Target, a DUF1284 domain-containing protein from Treponema: METLNLRPHHLLCTRAFKGKGYSPAFVENMQRVIDRLKAGCTISLGKGLDDICAPCPERIGNRCRSEAKVTAFDDAVLLQLRLEQKNYSYTELNKILETRLTEPVYGCICKDCEWKQTGICCYADVKRSLLT

Starting design, an 84-residue minibinder: GARKRRLKKLLKRLEKILERLEKDEEKARKIFQNLIKRAASSDADDPTLNKIVNAYFNTISAFEKIMKKVRKAIRKVRRALFRA

Folding the sequences together gives this model.
């Protein structure tokens, strides 16, 4: 299995996923990505469209409908969690999130996120590890 | 006619406004990305990072809100021109 391409803010969203999303195709793909993360795959962490974005109805060609906003989310994740755009194991990323993702950091990064604002996503959901 | 010419002028003005907003948003984003890069290099503390992130989000949100309104106006004028 090739390396999973993941944009930074999707590190948080995949941990909070509860089977809800933009469309059935999006939900199916998100579950496939989560299954790969649970297997401990190698992640190519980088800004731009990733493997979750592929069937997303918010995708417009090679960009997201809200690309400027989601890029800002990605920049905030990279900064606040002190991450680089490079390959990681998911084990490495889990350790970094365990140490650096605090409730105030989550609140800052995700304050304008629709899923947080509607109560679908919370800090406890994002904090949990998929490697159990 | 005269109405069609006025709508075409309005459309042209709206398109130029949107283009400028897109360029200014990109310029602002690059400024914040440079600020983030410098903050990361200096091991800035969490309150400093929070301030930078909040300013970044607020700036992008303001541009996106205005551009949404301009895009809506463009669609309205284009529909009016299609019917003319």
């Amino acid at each position: 299995m090739e390396t999973l391409n993941l944009r930074p803010h999707h590190l948080l969203c995949t941990r909070a996923f509860k089977g809800k999303g933009y469309s059935p195709a999006f939900v199916e793909n998100m579950q496939r990505v989560i299954d790969r993360l649970k297997a401990g795959c190698t992640i190519s962490l980088g800004k731009g469209l990733d493997d979750i974005c592929a069937p997303c109805p918010e995708r417009i060609g090679n960009r997201c409908r809200s690309e400027a906003k989601v890029t800002a989310f990605d920049d905030a994740v990279l900064l606040q969690l002190r991450l680089e755009q490079k390959n990681y194991s998911y084990t490495e990323l889990n350790k970094i999130l365990e140490t650096r993702l605090t409730e105030p950091v989550y609140g800052c990064i995700c304050k304008d996120c629709e899923w947080k604002q509607t109560g679908i996503c919370c800090y406890a959901d994002v904090k949990r590890s998929l490697l159990t | 006619g005269a109405r069609k010419r006025r709508l075409k002028k309005l459309l042209k003005r709206l398109e130029k406004i949107l283009e400028r907003l897109e360029k200014d948003e990109e310029k602002a984003r690059k400024i914040f990305q440079n600020l983030i890069k410098r903050a990361a290099s200096s091991d800035a503390d969490d309150p400093t990072l929070n301030k930078i992130v909040n300013a970044y989000f607020n700036t992008i949100s303001a541009f996106e809100k205005i551009m949404k309104k301009v895009r809506k106006a463009i669609r309205k004028v284009r529909r009016a021109l299609f019917r003319a």

The site comprised the target's helical stretches from Ala68 to Gln80 and from Pro104 to Ile109, bordered by loop residues including Arg65, Ser66, Arg82, Lys111 and Asp112. The starting binder lay against it mainly through helix 2, helped by helix 1 and the connecting loop. All structures and binding outcomes here were computed, not measured.

## Variant 1: F32Y

F32Y lowered predicted affinity sharply. Binder Phe32, in helix 1, had no consistent target contact, and adding a hydroxyl left the model unable to place the binder reliably. The contacts did not explain why.

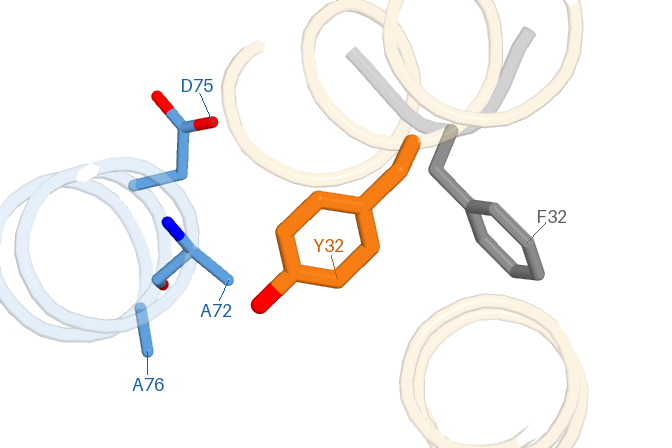
F32Y near target Ala72, Asp75 and Ala76, with the old side chain gray, the new one orange and target residues blue. In every panel, a dashed line is a polar contact in that particular model; only those that persist from model to model count as bonds in the text.

## Variant 2: E64D, R71F

Together, E64D and R71F gave a large predicted loss. In binder helix 2, Glu64 had only grazed target Ala68, and Arg71 had no lasting partner. No dependable complex emerged, and neither substitution could be singled out.

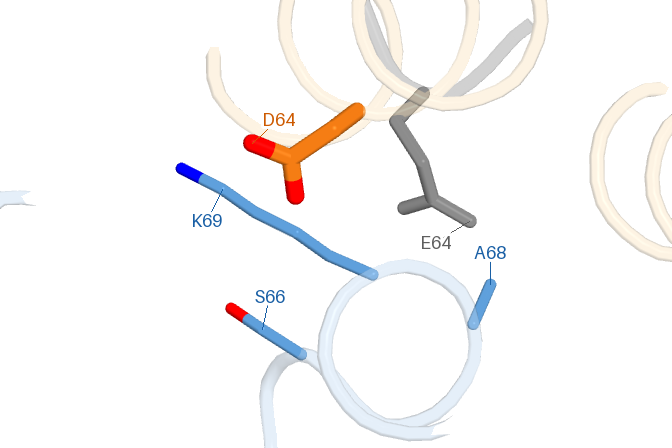
E64D beside target Ser66, Ala68 and Lys69.

## Variant 3: F57I

F57I was predicted to be beneficial and became the running best. Phe57, in helix 2, had touched target Ala72, Phe73, Ala76, Ile109 and Lys111; isoleucine kept Ala72, Phe73 and Lys111. Binder Asn54 now reached target Cys108, and binder Ser61 hydrogen-bonded to target Asp112. A smaller hydrophobic side chain may have let the helix settle more snugly.

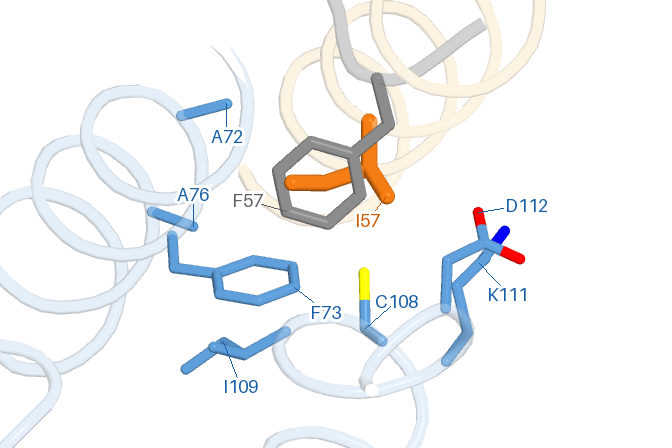
F57I among target Ala72, Phe73, Ile109 and Lys111.

## Variant 4: Y56Q, I57V, N58D

With Y56Q, I57V and N58D, the binder was much less likely to bind, by the model. Tyr56 had rested against target Ala72 and hydrogen-bonded to Asp75, while binder Asn58 had bonded to target Lys111. Altering both and shrinking Ile57 probably removed too much support, and no trustworthy pose remained.

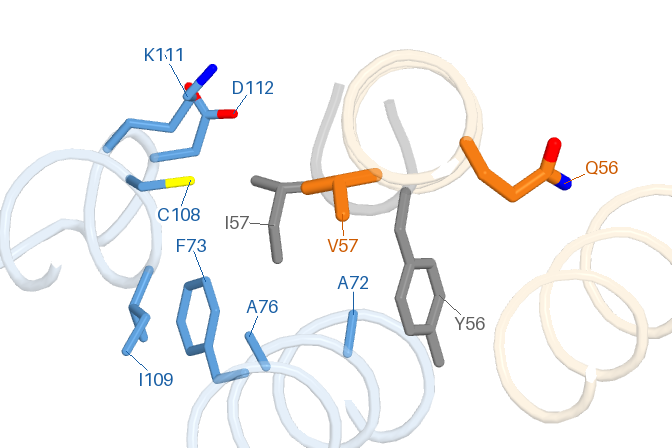
I57V and Y56Q near target Ala72, Phe73 and Lys111.

## Variant 5: A55P, S61V, K72D

A55P, S61V and K72D produced a predicted gain, and all were carried forward. Val61 traded serine's hydrogen bond for packing against target Lys69 and Asp112, while binder positions 55 and 72 stayed out of contact. Target Arg82 lost its salt bridges to binder Asp43 and Asp46 but bonded to the backbone of binder Ala39 and Ala40. Valine's packing may have helped, though no substitution was tested alone.

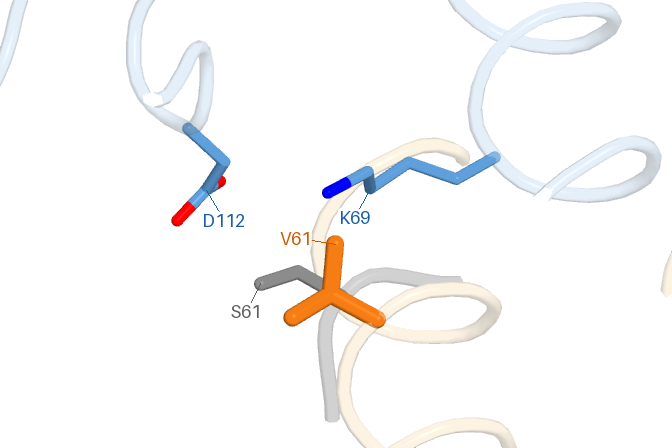
S61V beside target Lys69 and Asp112.

## Variant 6: E25D, E64V

The pair E25D and E64V ranked lower. Binder Glu64 had by now been lying against target Lys69 and hydrogen-bonding to its backbone, a bond valine's side chain cannot make. Val64 only brushed target Ala68, and binder Asp25 lost glutamate's faint contact there. Binder Gln33 also released target Asp75, so weaker polar anchoring was a plausible cause.

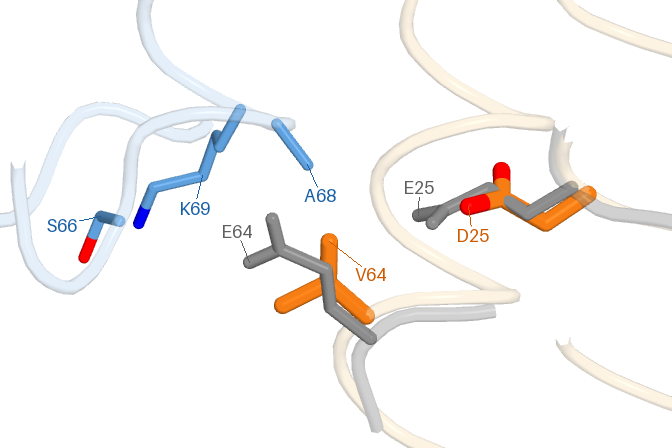
E64V and E25D with target Ser66, Ala68 and Lys69.

## Variant 7: L10R

L10R was predicted to be neutral and was not kept. Neither leucine nor arginine at this helix 1 position engaged the target.

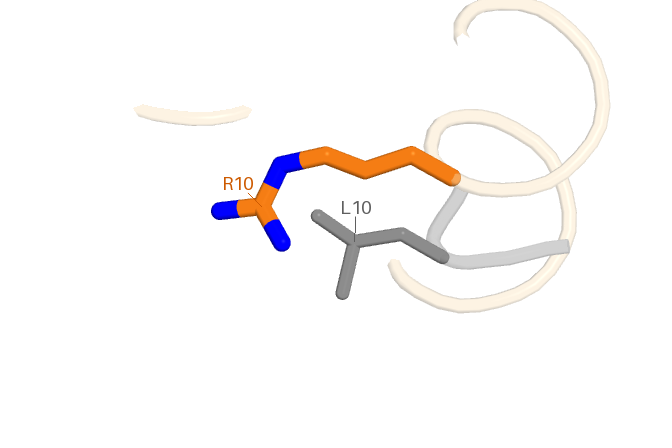
L10R, with no target residue close enough to be drawn.

## Variant 8: N50D

Predicted affinity was far lower with N50D. Asn50, early in helix 2, had hydrogen-bonded to target Gln80 and touched Cys108; with aspartate, the binder's placement became uncertain. Aspartate is similar in size but charged and unable to donate a hydrogen bond, which may have suited this spot poorly.

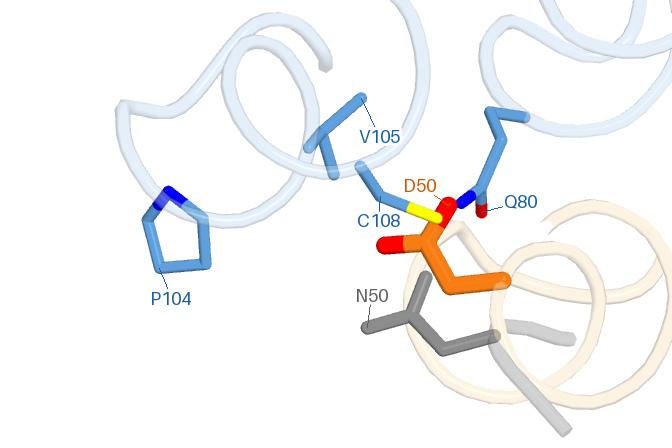
N50D near target Gln80, Val105 and Cys108.

## Variant 9: Q33K, S42Y, N50T

Combining Q33K, S42Y and N50T was predicted to be strongly deleterious. The original residues had hydrogen-bonded to target Asp75, Arg82 (through the binder's backbone) and Gln80, respectively. The model found no convincing arrangement, and any of these substitutions could have been responsible.

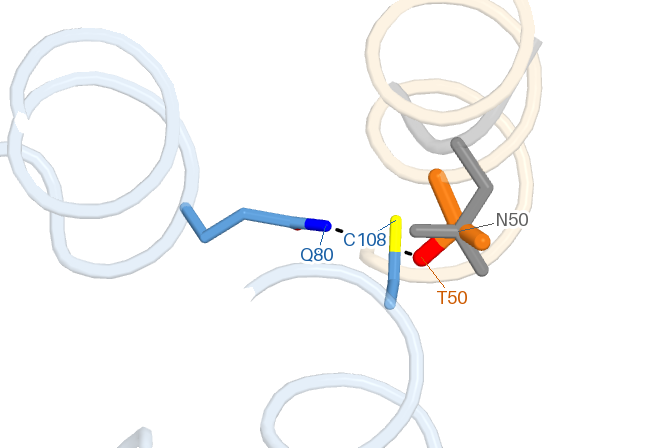
N50T beside target Gln80 and Cys108.

## Variant 10: D46L

D46L left predicted affinity essentially unchanged, so aspartate stayed. Leucine, near the start of helix 2, kept the contact with target Val105 and added Gln80, apparently to little effect.

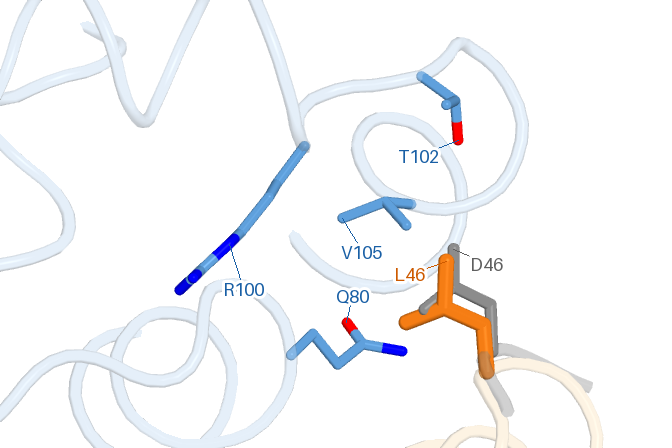
D46L near target Gln80 and Val105.

## Variant 11: I60Q

I60Q ranked higher and became the running best. Ile60 had leaned on target Ala68 and Lys69; glutamine moved to Ala72, while binder Glu25 settled against Ala68. A flexible polar side chain may have fitted better here, although it showed no new hydrogen bond.

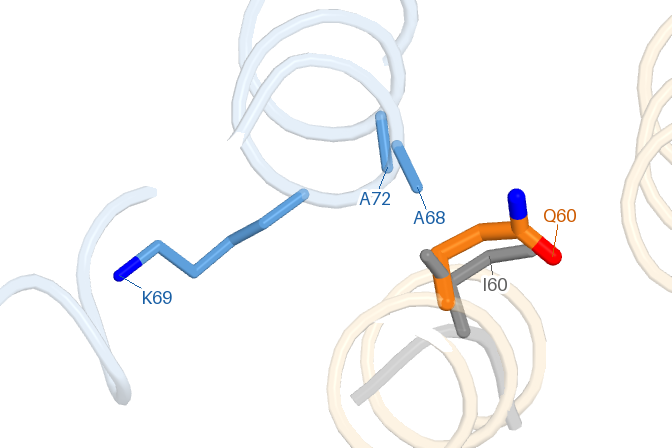
I60Q beside target Ala68, Lys69 and Ala72.

## Variant 12: Y56I, N58W

Y56I with N58W brought a large predicted loss. The binder adopted a different pose, with Ile56 out of contact and Trp58 bonding to the backbone of target Gly21 and lying against Tyr22, Ser23 and Pro24. This evidently did not make up for the old hydrogen bonds to target Asp75 and Lys111.

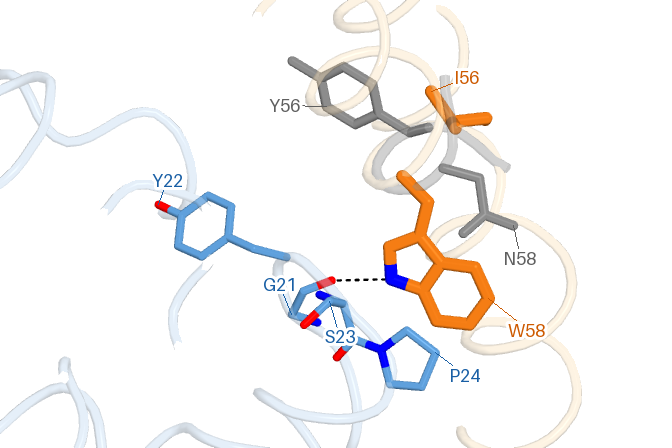
N58W and Y56I with target Gly21, Tyr22, Ser23 and Pro24.

## Variant 13: E25M, I36V, N50Y

E25M, I36V and N50Y made the binder less likely to bind, by the model. Met25 and Val36 kept their contacts with target Ala68 and Leu79. Where Asn50 now touched only target Cys108, tyrosine also covered Gln80, Pro104 and Val105, bonding to the Val105 backbone. However, helix 1 lost hydrogen bonds to target Asp75 and Arg82, perhaps outweighing that extra contact.

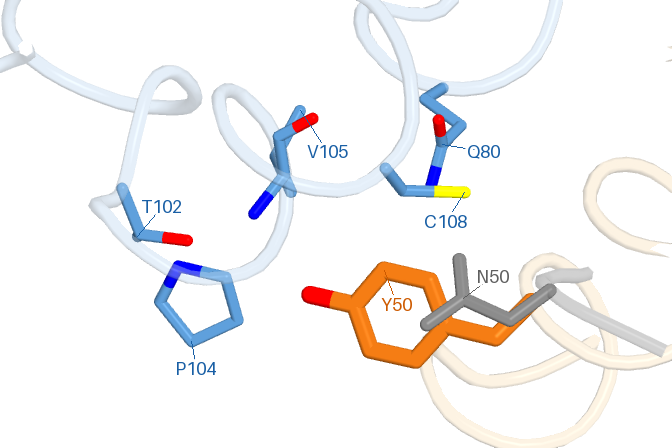
N50Y among target Gln80, Pro104, Val105 and Cys108.

## Variant 14: E25V

E25V ranked far lower. Valine still touched target Ala68, and binder Arg29 gained a salt bridge to target Asp75, but the backbone of binder Ala39, Ala40 and Ser42 let go of target Arg82. Helix 1 may have shifted, though the contacts did not clearly explain so large a drop.

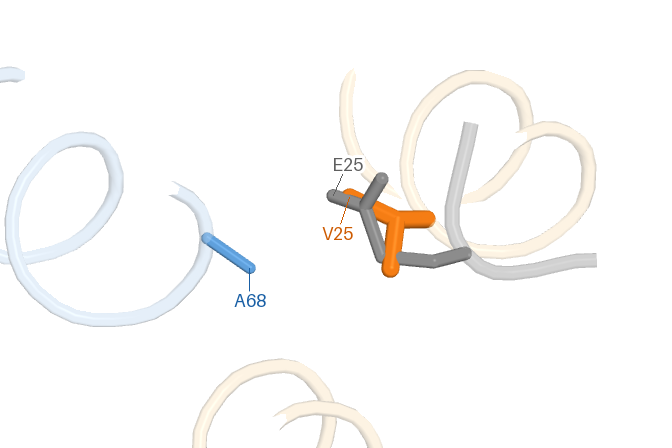
E25V beside target Ala68.

## Variant 15: L49A, V53Y, Q60W

Predicted affinity fell steeply with L49A, V53Y and Q60W, and no reliable pose was found. Leu49 had contacted target Leu79 and Gln80; Val53, target Ala76, Gln80 and Cys108; and Gln60, target Ala72. Truncating the leucine while adding two large rings probably spoiled the fit of helix 2.

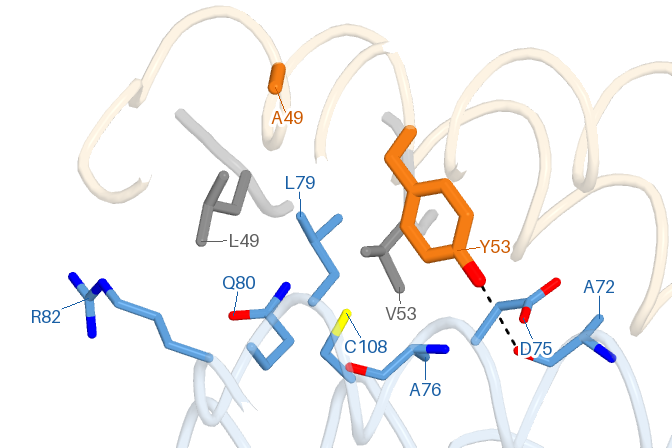
V53Y and L49A near target Ala76, Leu79, Gln80 and Cys108.

## Variant 16: A44E, I57N

A44E and I57N together were predicted to be highly deleterious, leaving the complex poorly defined. Ala44, in the binder's loop, had bonded to target Arg82 through its backbone, and binder Ile57 had nestled against target Phe73, Ile109 and Lys111. A polar amide in that largely hydrophobic patch was the likelier problem, but it was not tested alone.

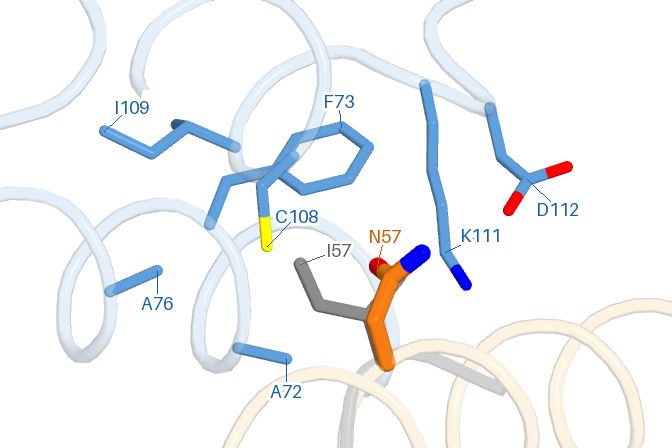
I57N among target Phe73, Ile109 and Lys111.

## Variant 17: V53L, N54H, E64D

V53L, N54H and E64D ranked about level with the running best and were not adopted. Leu53 additionally reached target Leu79, and binder Asp64 gained a hydrogen bond to target Ser66 and a salt bridge to Lys69. Binder His54 touched target Cys108 but gave up asparagine's bond to Lys111, and several backbone bonds to target Arg82 disappeared. These changes may have cancelled out.

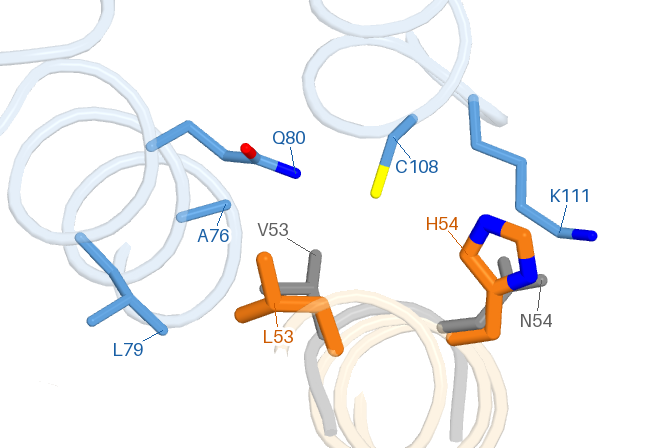
V53L and N54H near target Leu79, Cys108 and Lys111.

## Variant 18: Y56I

On its own, Y56I gave a large predicted loss. Isoleucine scarcely reached target Ala72 and could not hydrogen-bond to Asp75. Tyrosine's ring and hydroxyl therefore seemed important, consistent with variants 4 and 12.

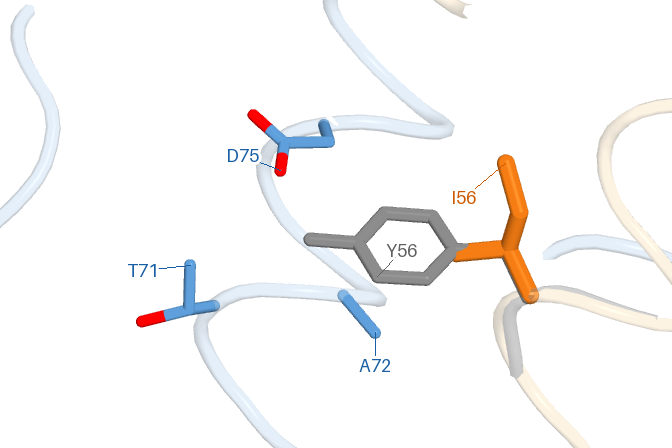
Y56I beside target Thr71, Ala72 and Asp75.

## Variant 19: N50Q, E64D

Predicted affinity was higher with N50Q and E64D, and both were kept. The longer Gln50 restored the hydrogen bond to target Gln80 while still touching Cys108. Binder Asp64 again bonded to target Ser66 and paired with Lys69, where glutamate had merely made contact. Binder Lys68 also bonded to target Ser66, and binder Asp72 formed a salt bridge with target Arg65. Either substitution, or both, could have driven the gain.

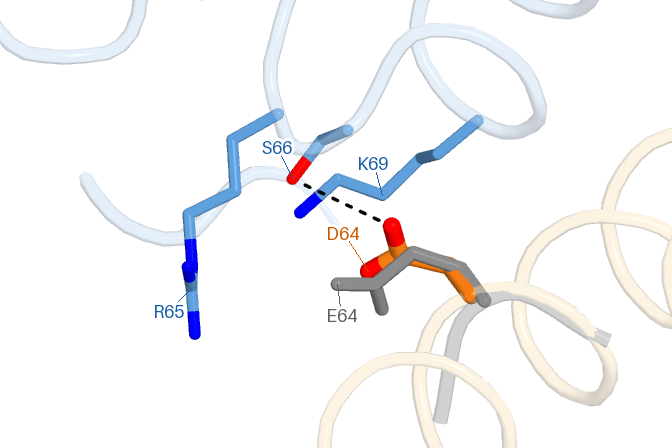
E64D near target Arg65, Ser66 and Lys69.

## The resulting design

Variant 19 was the overall best, ranking far above the start with a confidently predicted interface. It carried N50Q, A55P, F57I, I60Q, S61V, E64D and K72D.

Final sequence: GARKRRLKKLLKRLEKILERLEKDEEKARKIFQNLIKRAASSDADDPTLQKIVNPYINTQVAFDKIMKKVRDAIRKVRRALFRA

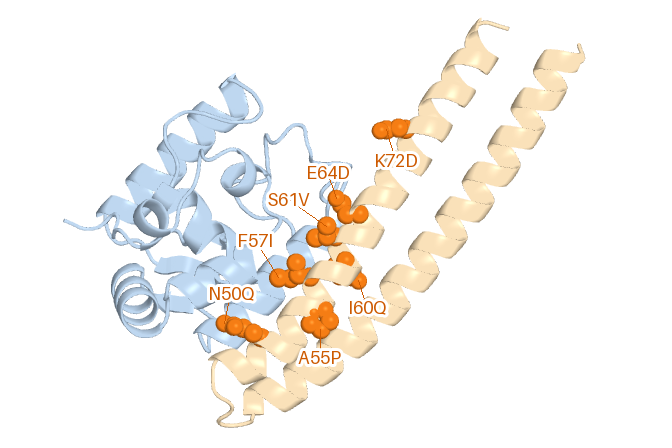
The whole final complex, with the target pale blue, the binder pale orange and side chains differing from the start as orange spheres.

The predictions favored a helix 2 with aliphatic side chains at binder positions 49, 53 and 57, facing the target's Phe73, Ala76, Leu79, Cys108 and Ile109, and with tyrosine at 56 bonding to target Asp75. Isoleucine was preferred to phenylalanine at 57, glutamine to isoleucine at 60, and glutamate to valine at 25.

Around that core, the favored design placed neutral amides at 33, 50, 54 and 58 for target Asp75, Gln80 and Lys111, and offered backbone to target Arg82. Valine at 61 and aspartates at 64 and 72 faced the target's Arg65 to Lys69 stretch, though each was supported only in combination.

The clearest substitutions to avoid, by the model, were Y56I, N50D, E25V and F32Y. Combinations that put large rings at 53 and 60, or a polar residue at 57, were also disfavored.